# Side-chain edits to a minibinder against a CHC2 zinc finger protein

Target, a CHC2 zinc finger domain-containing protein from Comamonadaceae: MKHISRKPAASSRTPSGYTGFSKRPSAKSSWVEIDPSVVFEDLLPDLAHGNNGFAWACCVFHDDNNPSLCVNVESGWYKCMSSNCGATGSNIVGFVSRLLGYEYAETRDYLEQHYG

Starting design, a 74-residue helical minibinder: DDEFLREIMKEIREYANELYDRLKEIFEEKGRSEDELYEAIFDALDELFEEALKNGGKFDFEAVVRKVLERYAQ

Folding the sequences together gives this model.
Amino acid sequence: MKHISRKPAASSRTPSGYTGFSKRPSAKSSWVEIDPSVVFEDLLPDLAHGNNGFAWACCVFHDDNNPSLCVNVESGWYKCMSSNCGATGSNIVGFVSRLLGYEYAETRDYLEQHYG
Amino acid sequence: DDEFLREIMKEIREYANELYDRLKEIFEEKGRSEDELYEAIFDALDELFEEALKNGGKFDFEAVVRKVLERYAQ
């Protein structure tokens, strides 16, 4: 009783190294721009807005009582100022992917469906 | 100390807007991307926070701006 599945030794458990979804980045023009402010306000209920899109909240990536998470609701940039956390990113897709534990492509589908 | 950290974040929040105003035109004149602008702003905020933690809530905003501009002058 042998493992017949050994004939084709193509065992690629991870994608072949493509970024984003695995095949096609040139269709980015079909991506609907999602307003990061809508998403941040939905996911960060204590968000306190400043000027030029900057806002702050208690970080959702670690537990503390300090409002150490700064976001920009126009760009999707974020950073937690706590040295024990340091969560950071440049776009809302990455933020939601990190927060919800979704894969990047699933996160894009989620965002387009719920905010698009 | 939650109160101390909260006061630092409140003060730093007010500087986020000034960083944007100070850096936006410089980065645009240098042909830098908007991503580079936001990266620089958030790096500066992080440095302000760290400096404030070390110095009892005090920081040198102009020194931080100068450091960031020097980093992106390359």
């Amino acid at each position: 009783m042998k493992h017949i599945s050994r004939k084709p030794a193509a065992s690629s458990r991870t994608p072949s190294g493509y970024t984003g979804f695995s095949k096609r980045p040139s269709a980015k023009s079909s991506w609907v721009e999602i307003d990061p402010s809508v998403v941040f306000e939905d996911l960060l209920p204590d968000l306190a807005h400043g000027n030029n899109g900057f806002a702050w909240a208690c970080c959702v990536f670690h537990d503390d009582n300090n409002p150490s998470l700064c976001v920009n609701v126009e760009s999707g940039w974020y950073k937690c100022m706590s040295s024990n956390c340091g969560a950071t990113g440049s776009n809302i897709v990455g933020f939601v992917s990190r927060l919800l534990g979704y894969e990047y492509a699933e996160t894009r589908d989620y965002l387009e469906q719920h905010y698009g | 100390d939650d109160e101390f950290l909260r006061e630092i974040m409140k003060e730093i929040r007010e500087y986020a807007n000034e960083l944007y105003d100070r850096l936006k035109e410089i980065f645009e004149e240098k042909g830098r991307s908007e991503d580079e602008l936001y990266e620089a702003i958030f790096d500066a905020l992080d440095e302000l926070f760290e400096e404030a933690l070390k110095n009892g809530g005090k920081f040198d905003f102009e020194a931080v701006v100068r450091k960031v501009l020097e980093r992106y002058a390359q």

The site lay across the target's β-strands and adjoining loops. Target Phe54, Trp56, Cys70, Trp77 and Met81 offered largely nonpolar surface, alongside polar Asn51 and Asn52 and positively charged Lys79. The binder met this surface with helices 1 and 2.

All structures and binding outcomes were computational estimates, and none was measured. Each trial edited the best design so far, called the parent. Edited residues always belong to the binder.

## Positions away from the contact surface

In trial 1, Lys24 to Val left predicted binding on par with the parent. Neither side chain at this helix 1 position made lasting contact with the target, which may be why exchanging a charge for a small hydrophobic group mattered little. The edit was not kept.

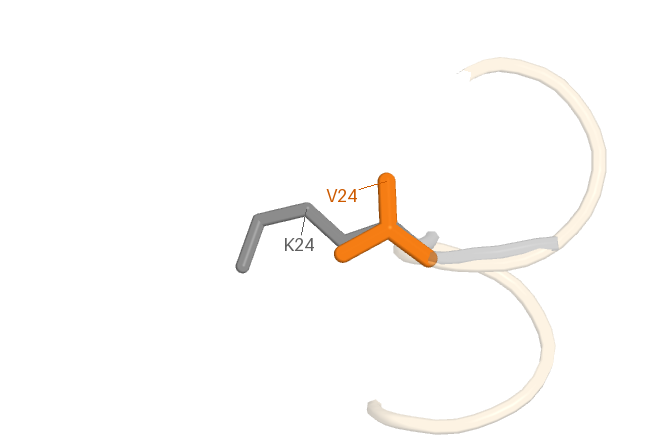
Binder Lys24 to Val, with the old side chain gray and the new one orange; target residues, blue in close-ups, are too distant to appear here. In every panel, a dashed line is a polar contact in that particular model; the discussion ignores those that don't recur across predictions.

In trial 2, Lys54 to Arg made the modelled interaction neither stronger nor weaker. The edit preserved a positive charge on helix 2, and neither residue engaged the target consistently. The parent was retained.

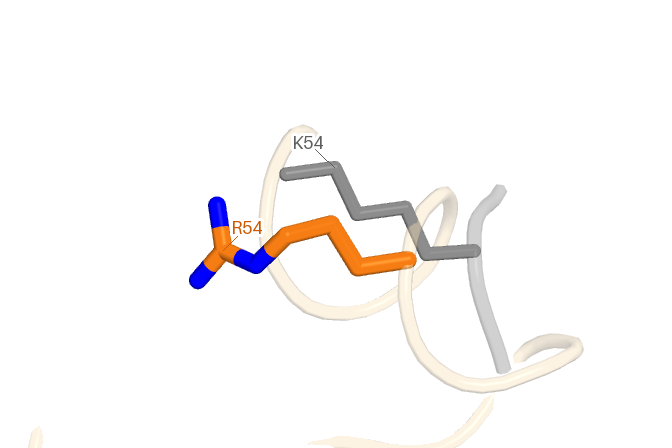
Binder Lys54 to Arg, with no target residue near enough to draw.

## The target's asparagines and aromatic face

With Asp2 to Ser and Tyr20 to Val, the trial 3 binder was expected to bind worse, and it was discarded. Ser2 lost the faint contact of Asp2 with target Asn65 and Asn66. Val20 still lay against target Asn52 and Phe54, as Tyr20 had. Valine probably covered them less fully than an aromatic ring, although the effects of the two edits were not separated.

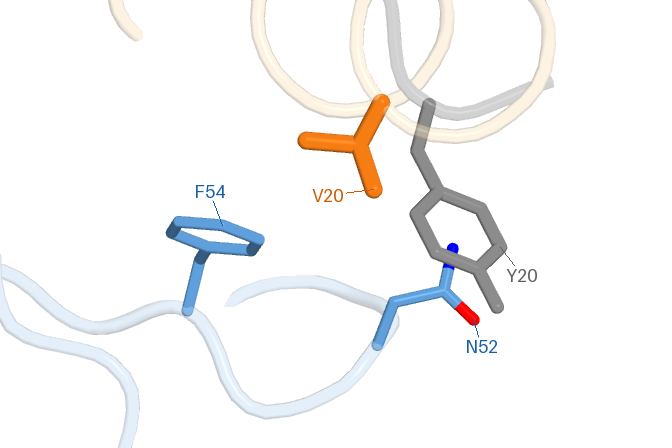
Binder Tyr20 to Val beside target Asn52 and Phe54.

The trial 4 variant, carrying Asp35 to Asn, Phe42 to Ile and Phe49 to Leu, was predicted to perform far worse than the parent. Binder Phe42 had nestled among target Phe54, Cy&#115;70, Val71, Asn72, Trp77, Tyr78 and Lys79, whereas Ile42 kept only Cys70 and Lys79. Asn35 lost the hydrogen bond to target Trp77, and Leu49 no longer held target Met81. Contacts from binder Met9 to target Ser68 and binder Asp46 to target Lys79 also disappeared. The smaller aliphatic groups apparently could not replace the rings, but no single edit could be blamed. None was kept.

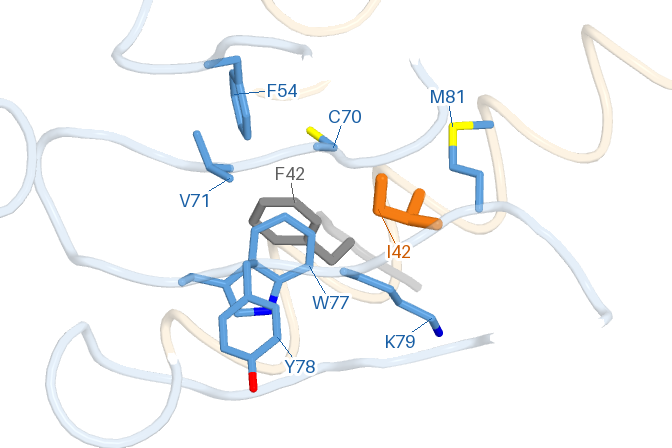
Binder Phe42 to Ile among target Phe54, Cys70, Val71, Trp77, Tyr78, Lys79 and Met81.

Asp2 to Pro, in trial 5, was predicted to leave the binder just as able to bind. Asp2 had grazed target Asn65 and Asn66, and Pro2 grazed only Asn66. Proline is often tolerated at the start of a helix, and there seemed to be little contact to lose. The parent stayed unchanged.

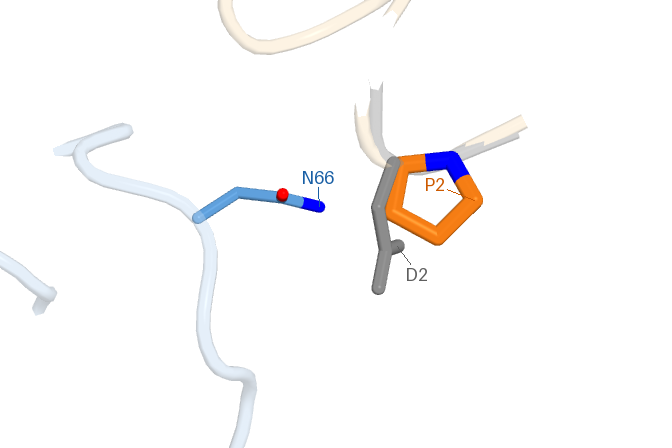
Binder Asp2 to Pro near target Asn66, with the parent superimposed on the new pose.

Trial 6 combined Asp2 to Thr, Asn17 to His and Phe49 to Val, and computed binding placed it far below the parent. In the parent, Asn17 rested on target Asn51 and hydrogen-bonded to target Asn52, Phe49 covered target Met81, and Asp2 made only marginal contact. The variant could not be placed reliably on the target, so disruption of these contacts remained a conjecture. It was discarded.

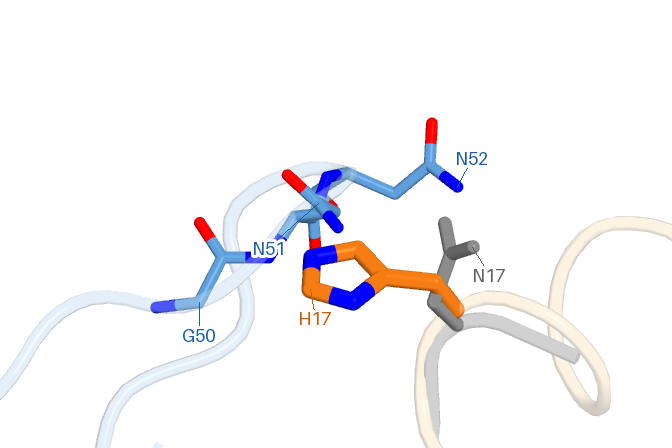
Binder Asn17 to His near target Gly50, Asn51 and Asn52, with the variant superimposed on the parent's pose.

## Around target Lys79 and Met81

In trial 7, Asp46 to Glu made the binder superior to the parent in predicted binding. Asp46 had lain against target Lys79, and Glu46 kept that contact while adding a salt bridge. With the charge unchanged, the extra methylene probably let the carboxylate reach the lysine's amino group. This variant became the parent.

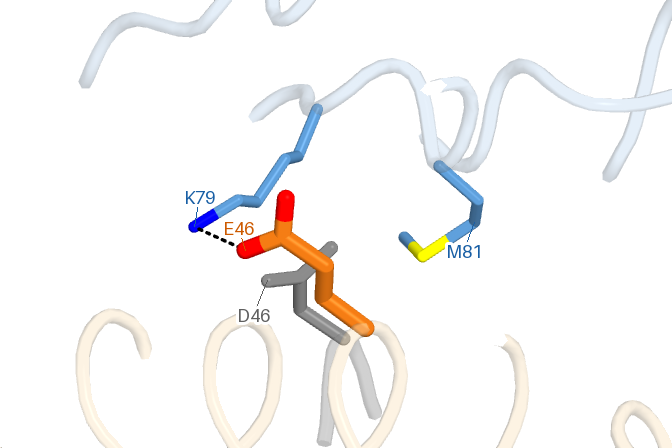
Binder Asp46 to Glu beside target Lys79 and Met81.

Relative to that parent, Leu5 to Lys, Arg13 to Lys and Leu45 to Phe in trial 8 left the modelled interaction about as strong. Lys5 settled against target Asn66, which Leu5 had only brushed, and Lys13 preserved the contact with target Trp56. Phe45 added target Phe54 and Cys70 to the leucine's partners, Trp56 and Met81. However, binder Ala16 lost target Phe54, and binder Asp2 came near the similarly charged target Asp64. Gains and losses may have cancelled, and the edits were not kept.

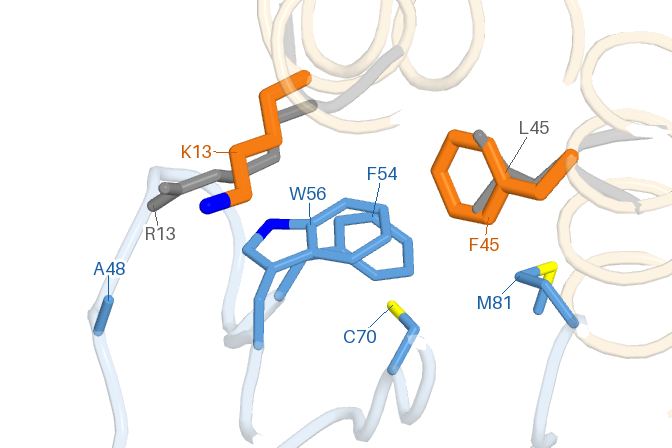
Binder Leu45 to Phe and Arg13 to Lys with target Ala48, Phe54, Trp56, Cys70 and Met81.

With Leu5 to Pro, Asp21 to Glu and Glu46 to Lys, the trial 9 binder was expected to bind far worse. Lys46 lost the salt bridge to target Lys79 and lay on target Met81 instead, plausibly through charge repulsion. Pro5 lost a faint contact with target Asn66 and may have strained helix 1, while position 21 still only skimmed target Asn52. Binder Met9 left target Ser68, and binder Asp35 left target Trp77. A new salt bridge from binder Glu39 to target Lys79 and wider contact by binder Phe42 evidently did not compensate. The parent was retained.

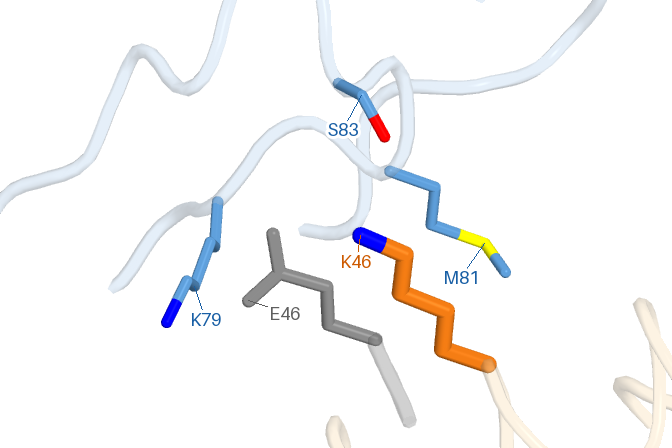
Binder Glu46 to Lys beside target Lys79, Met81 and Ser83.

The trial 10 variant, carrying Lys24 to Val and Phe49 to Tyr, was predicted to perform better than the parent. Position 24 again had no consistent partner, and Tyr49 lay on target Met81 as Phe49 had. Since Val24 alone had been neutral in the starting design, tyrosine was the likelier contributor. It kept the ring and added a hydroxyl, but the contacts did not explain the gain. Both edits were carried forward.

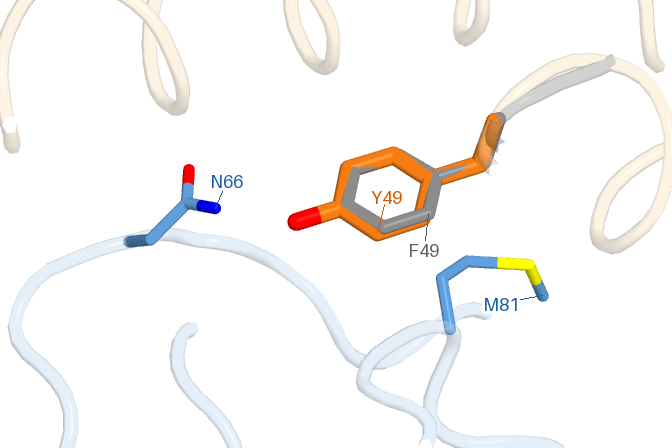
Binder Phe49 to Tyr near target Asn66 and Met81, with the parent superimposed on the new pose.

Tyr38 to Ile and Glu46 to Val, in trial 11, were predicted to leave the binder far less able to bind. Tyr38 had spanned target Phe54, Asn72, Ser75 and Trp77, and Glu46 had paired with target Lys79. No dependable bound arrangement emerged for the variant. Losing the ring, losing the charge or placing two β-branched residues in helix 2 could each have contributed. Neither edit was kept.

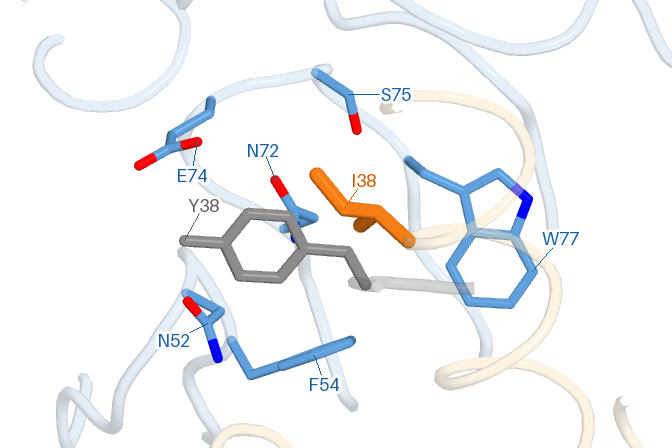
Binder Tyr38 to Ile with target Asn52, Phe54, Asn72, Glu74, Ser75 and Trp77.

Trial 12 paired Glu34 to Lys with Tyr49 to Arg, and computed binding placed it far below the parent. Glu34 had touched target Ile4 and Ser5, hydrogen-bonding to the serine's backbone, while Tyr49 had covered target Met81. The variant's placement was too uncertain to assign contacts. Removing the ring, or making helix 2 more positive opposite target Lys79, may have been costly. The parent was retained.

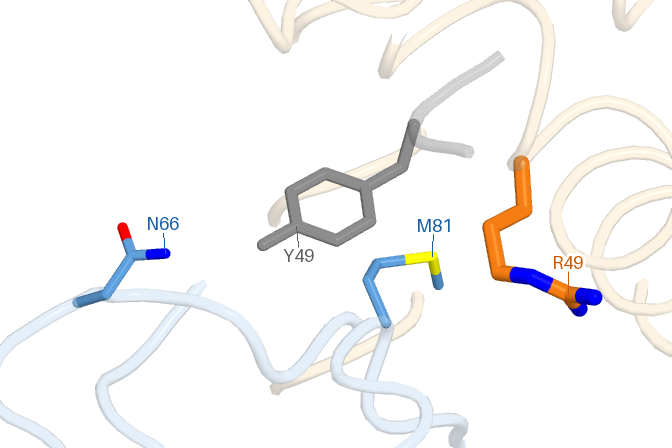
Binder Tyr49 to Arg near target Asn66 and Met81, with the variant superimposed on the parent's pose.

## The rim of the interface

In trial 13, Asp1 to Ser, Leu5 to Glu and Leu69 to Lys made the binder superior to the parent in predicted binding. Positions 1 and 69 had no lasting target contact before or after, and Glu5 only brushed target Asn66, against which Leu5 had rested in this parent. The contacts therefore offered no explanation, although polar replacements for the leucines might have suited the binder's own surface. All three edits were carried forward.

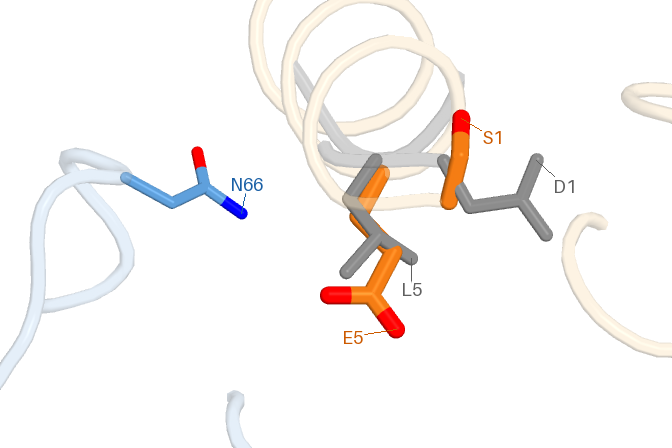
Binder Leu5 to Glu and Asp1 to Ser with target Asn66, the parent superimposed on the new pose.

In trial 14, Glu28 to Gln made the modelled interaction neither stronger nor weaker. Both side chains lay against target Phe21, suggesting that this contact depended on their similar shape more than on charge. Binder Phe27 also reached target Phe21, without evident benefit. The edit was not kept.

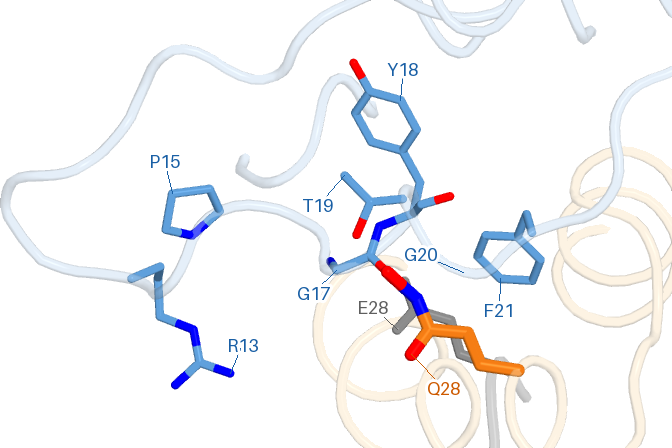
Binder Glu28 to Gln near target Phe21 and its neighbours, including Tyr18, Thr19 and Gly20.

## The central strands and their flanks

With Glu25 to Asp and Phe42 to Tyr, the trial 15 binder was expected to bind worse. Position 25 had no regular target partner in either form. Tyr42 kept most of the phenylalanine's contacts, gained target Met81 and hydrogen-bonded to the backbone of target Asn72 and Trp77, but it lost packing against target Val71 and Asn72. These bonds may not have repaid the cost of burying a hydroxyl, though aspartate could also have weakened helix 1. The variant was discarded.

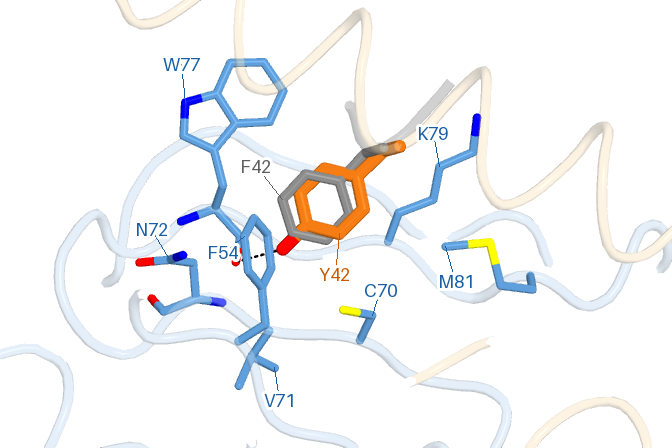
Binder Phe42 to Tyr among target Phe54, Cys70, Val71, Asn72, Trp77, Lys79 and Met81.

The trial 16 variant, carrying Asn17 to Asp, Glu28 to Arg and Leu37 to His, was predicted to perform worse than the parent. Asp17 preserved the contact with target Asn51 and the hydrogen bond to target Asn52. Arg28 and His37 both lost their predecessors' contact with target Phe21, and the binder shifted on the target. Release of that ring was a plausible cause, although no edit was tested alone. The parent was retained.

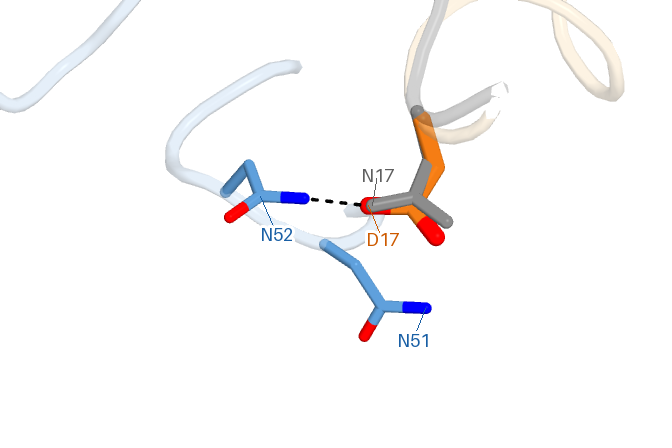
Binder Asn17 to Asp beside target Asn51 and Asn52, with the parent superimposed on the new pose.

## The interface as a whole

The best design overall came from trial 13: SDEFEREIMKEIREYANELYDRLVEIFEEKGRSEDELYEAIFDALEELYEEALKNGGKFDFEAVVRKVKERYAQ

It carried Asp1 to Ser, Leu5 to Glu, Lys24 to Val, Asp46 to Glu, Phe49 to Tyr and Leu69 to Lys. Its predicted binding was far better than that of the starting design, and its interface was modelled with confidence. Binder Asp43 and Glu46 both formed salt bridges with target Lys79, while binder Val24, Glu28, Glu34 and Leu37 gathered around target Phe21.

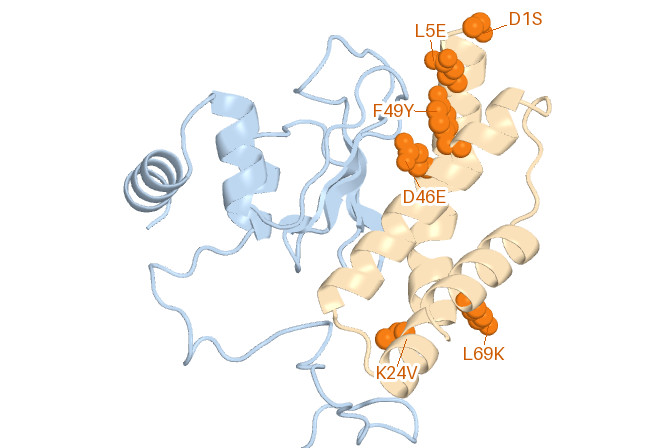
The final complex, with the target pale blue, the binder pale orange and side chains that differ from the start as orange spheres.

The predictions favored an aromatic face on binder helix 2: Tyr38 against target Phe54 and Trp77, Phe42 across the central strands, and a ring at position 49, probably best as tyrosine, on target Met81. Glutamate at binder position 46, long enough to pair with target Lys79, was the only improvement isolated by a single edit. The favored designs also kept hydrogen bonds from binder Asn17 to target Asn52 and binder Asp35 to target Trp77, with binder Tyr20 on target Phe54. The best also had binder Leu37 on target Phe21.

The predictions disfavored variants that replaced the interface rings with nonaromatic side chains, added a hydroxyl at binder position 42, put positive charge at positions 34, 46 or 49, or released target Phe21. Each of these cautions came from combined edits, so they are less certain than the preference for a long acidic side chain facing target Lys79.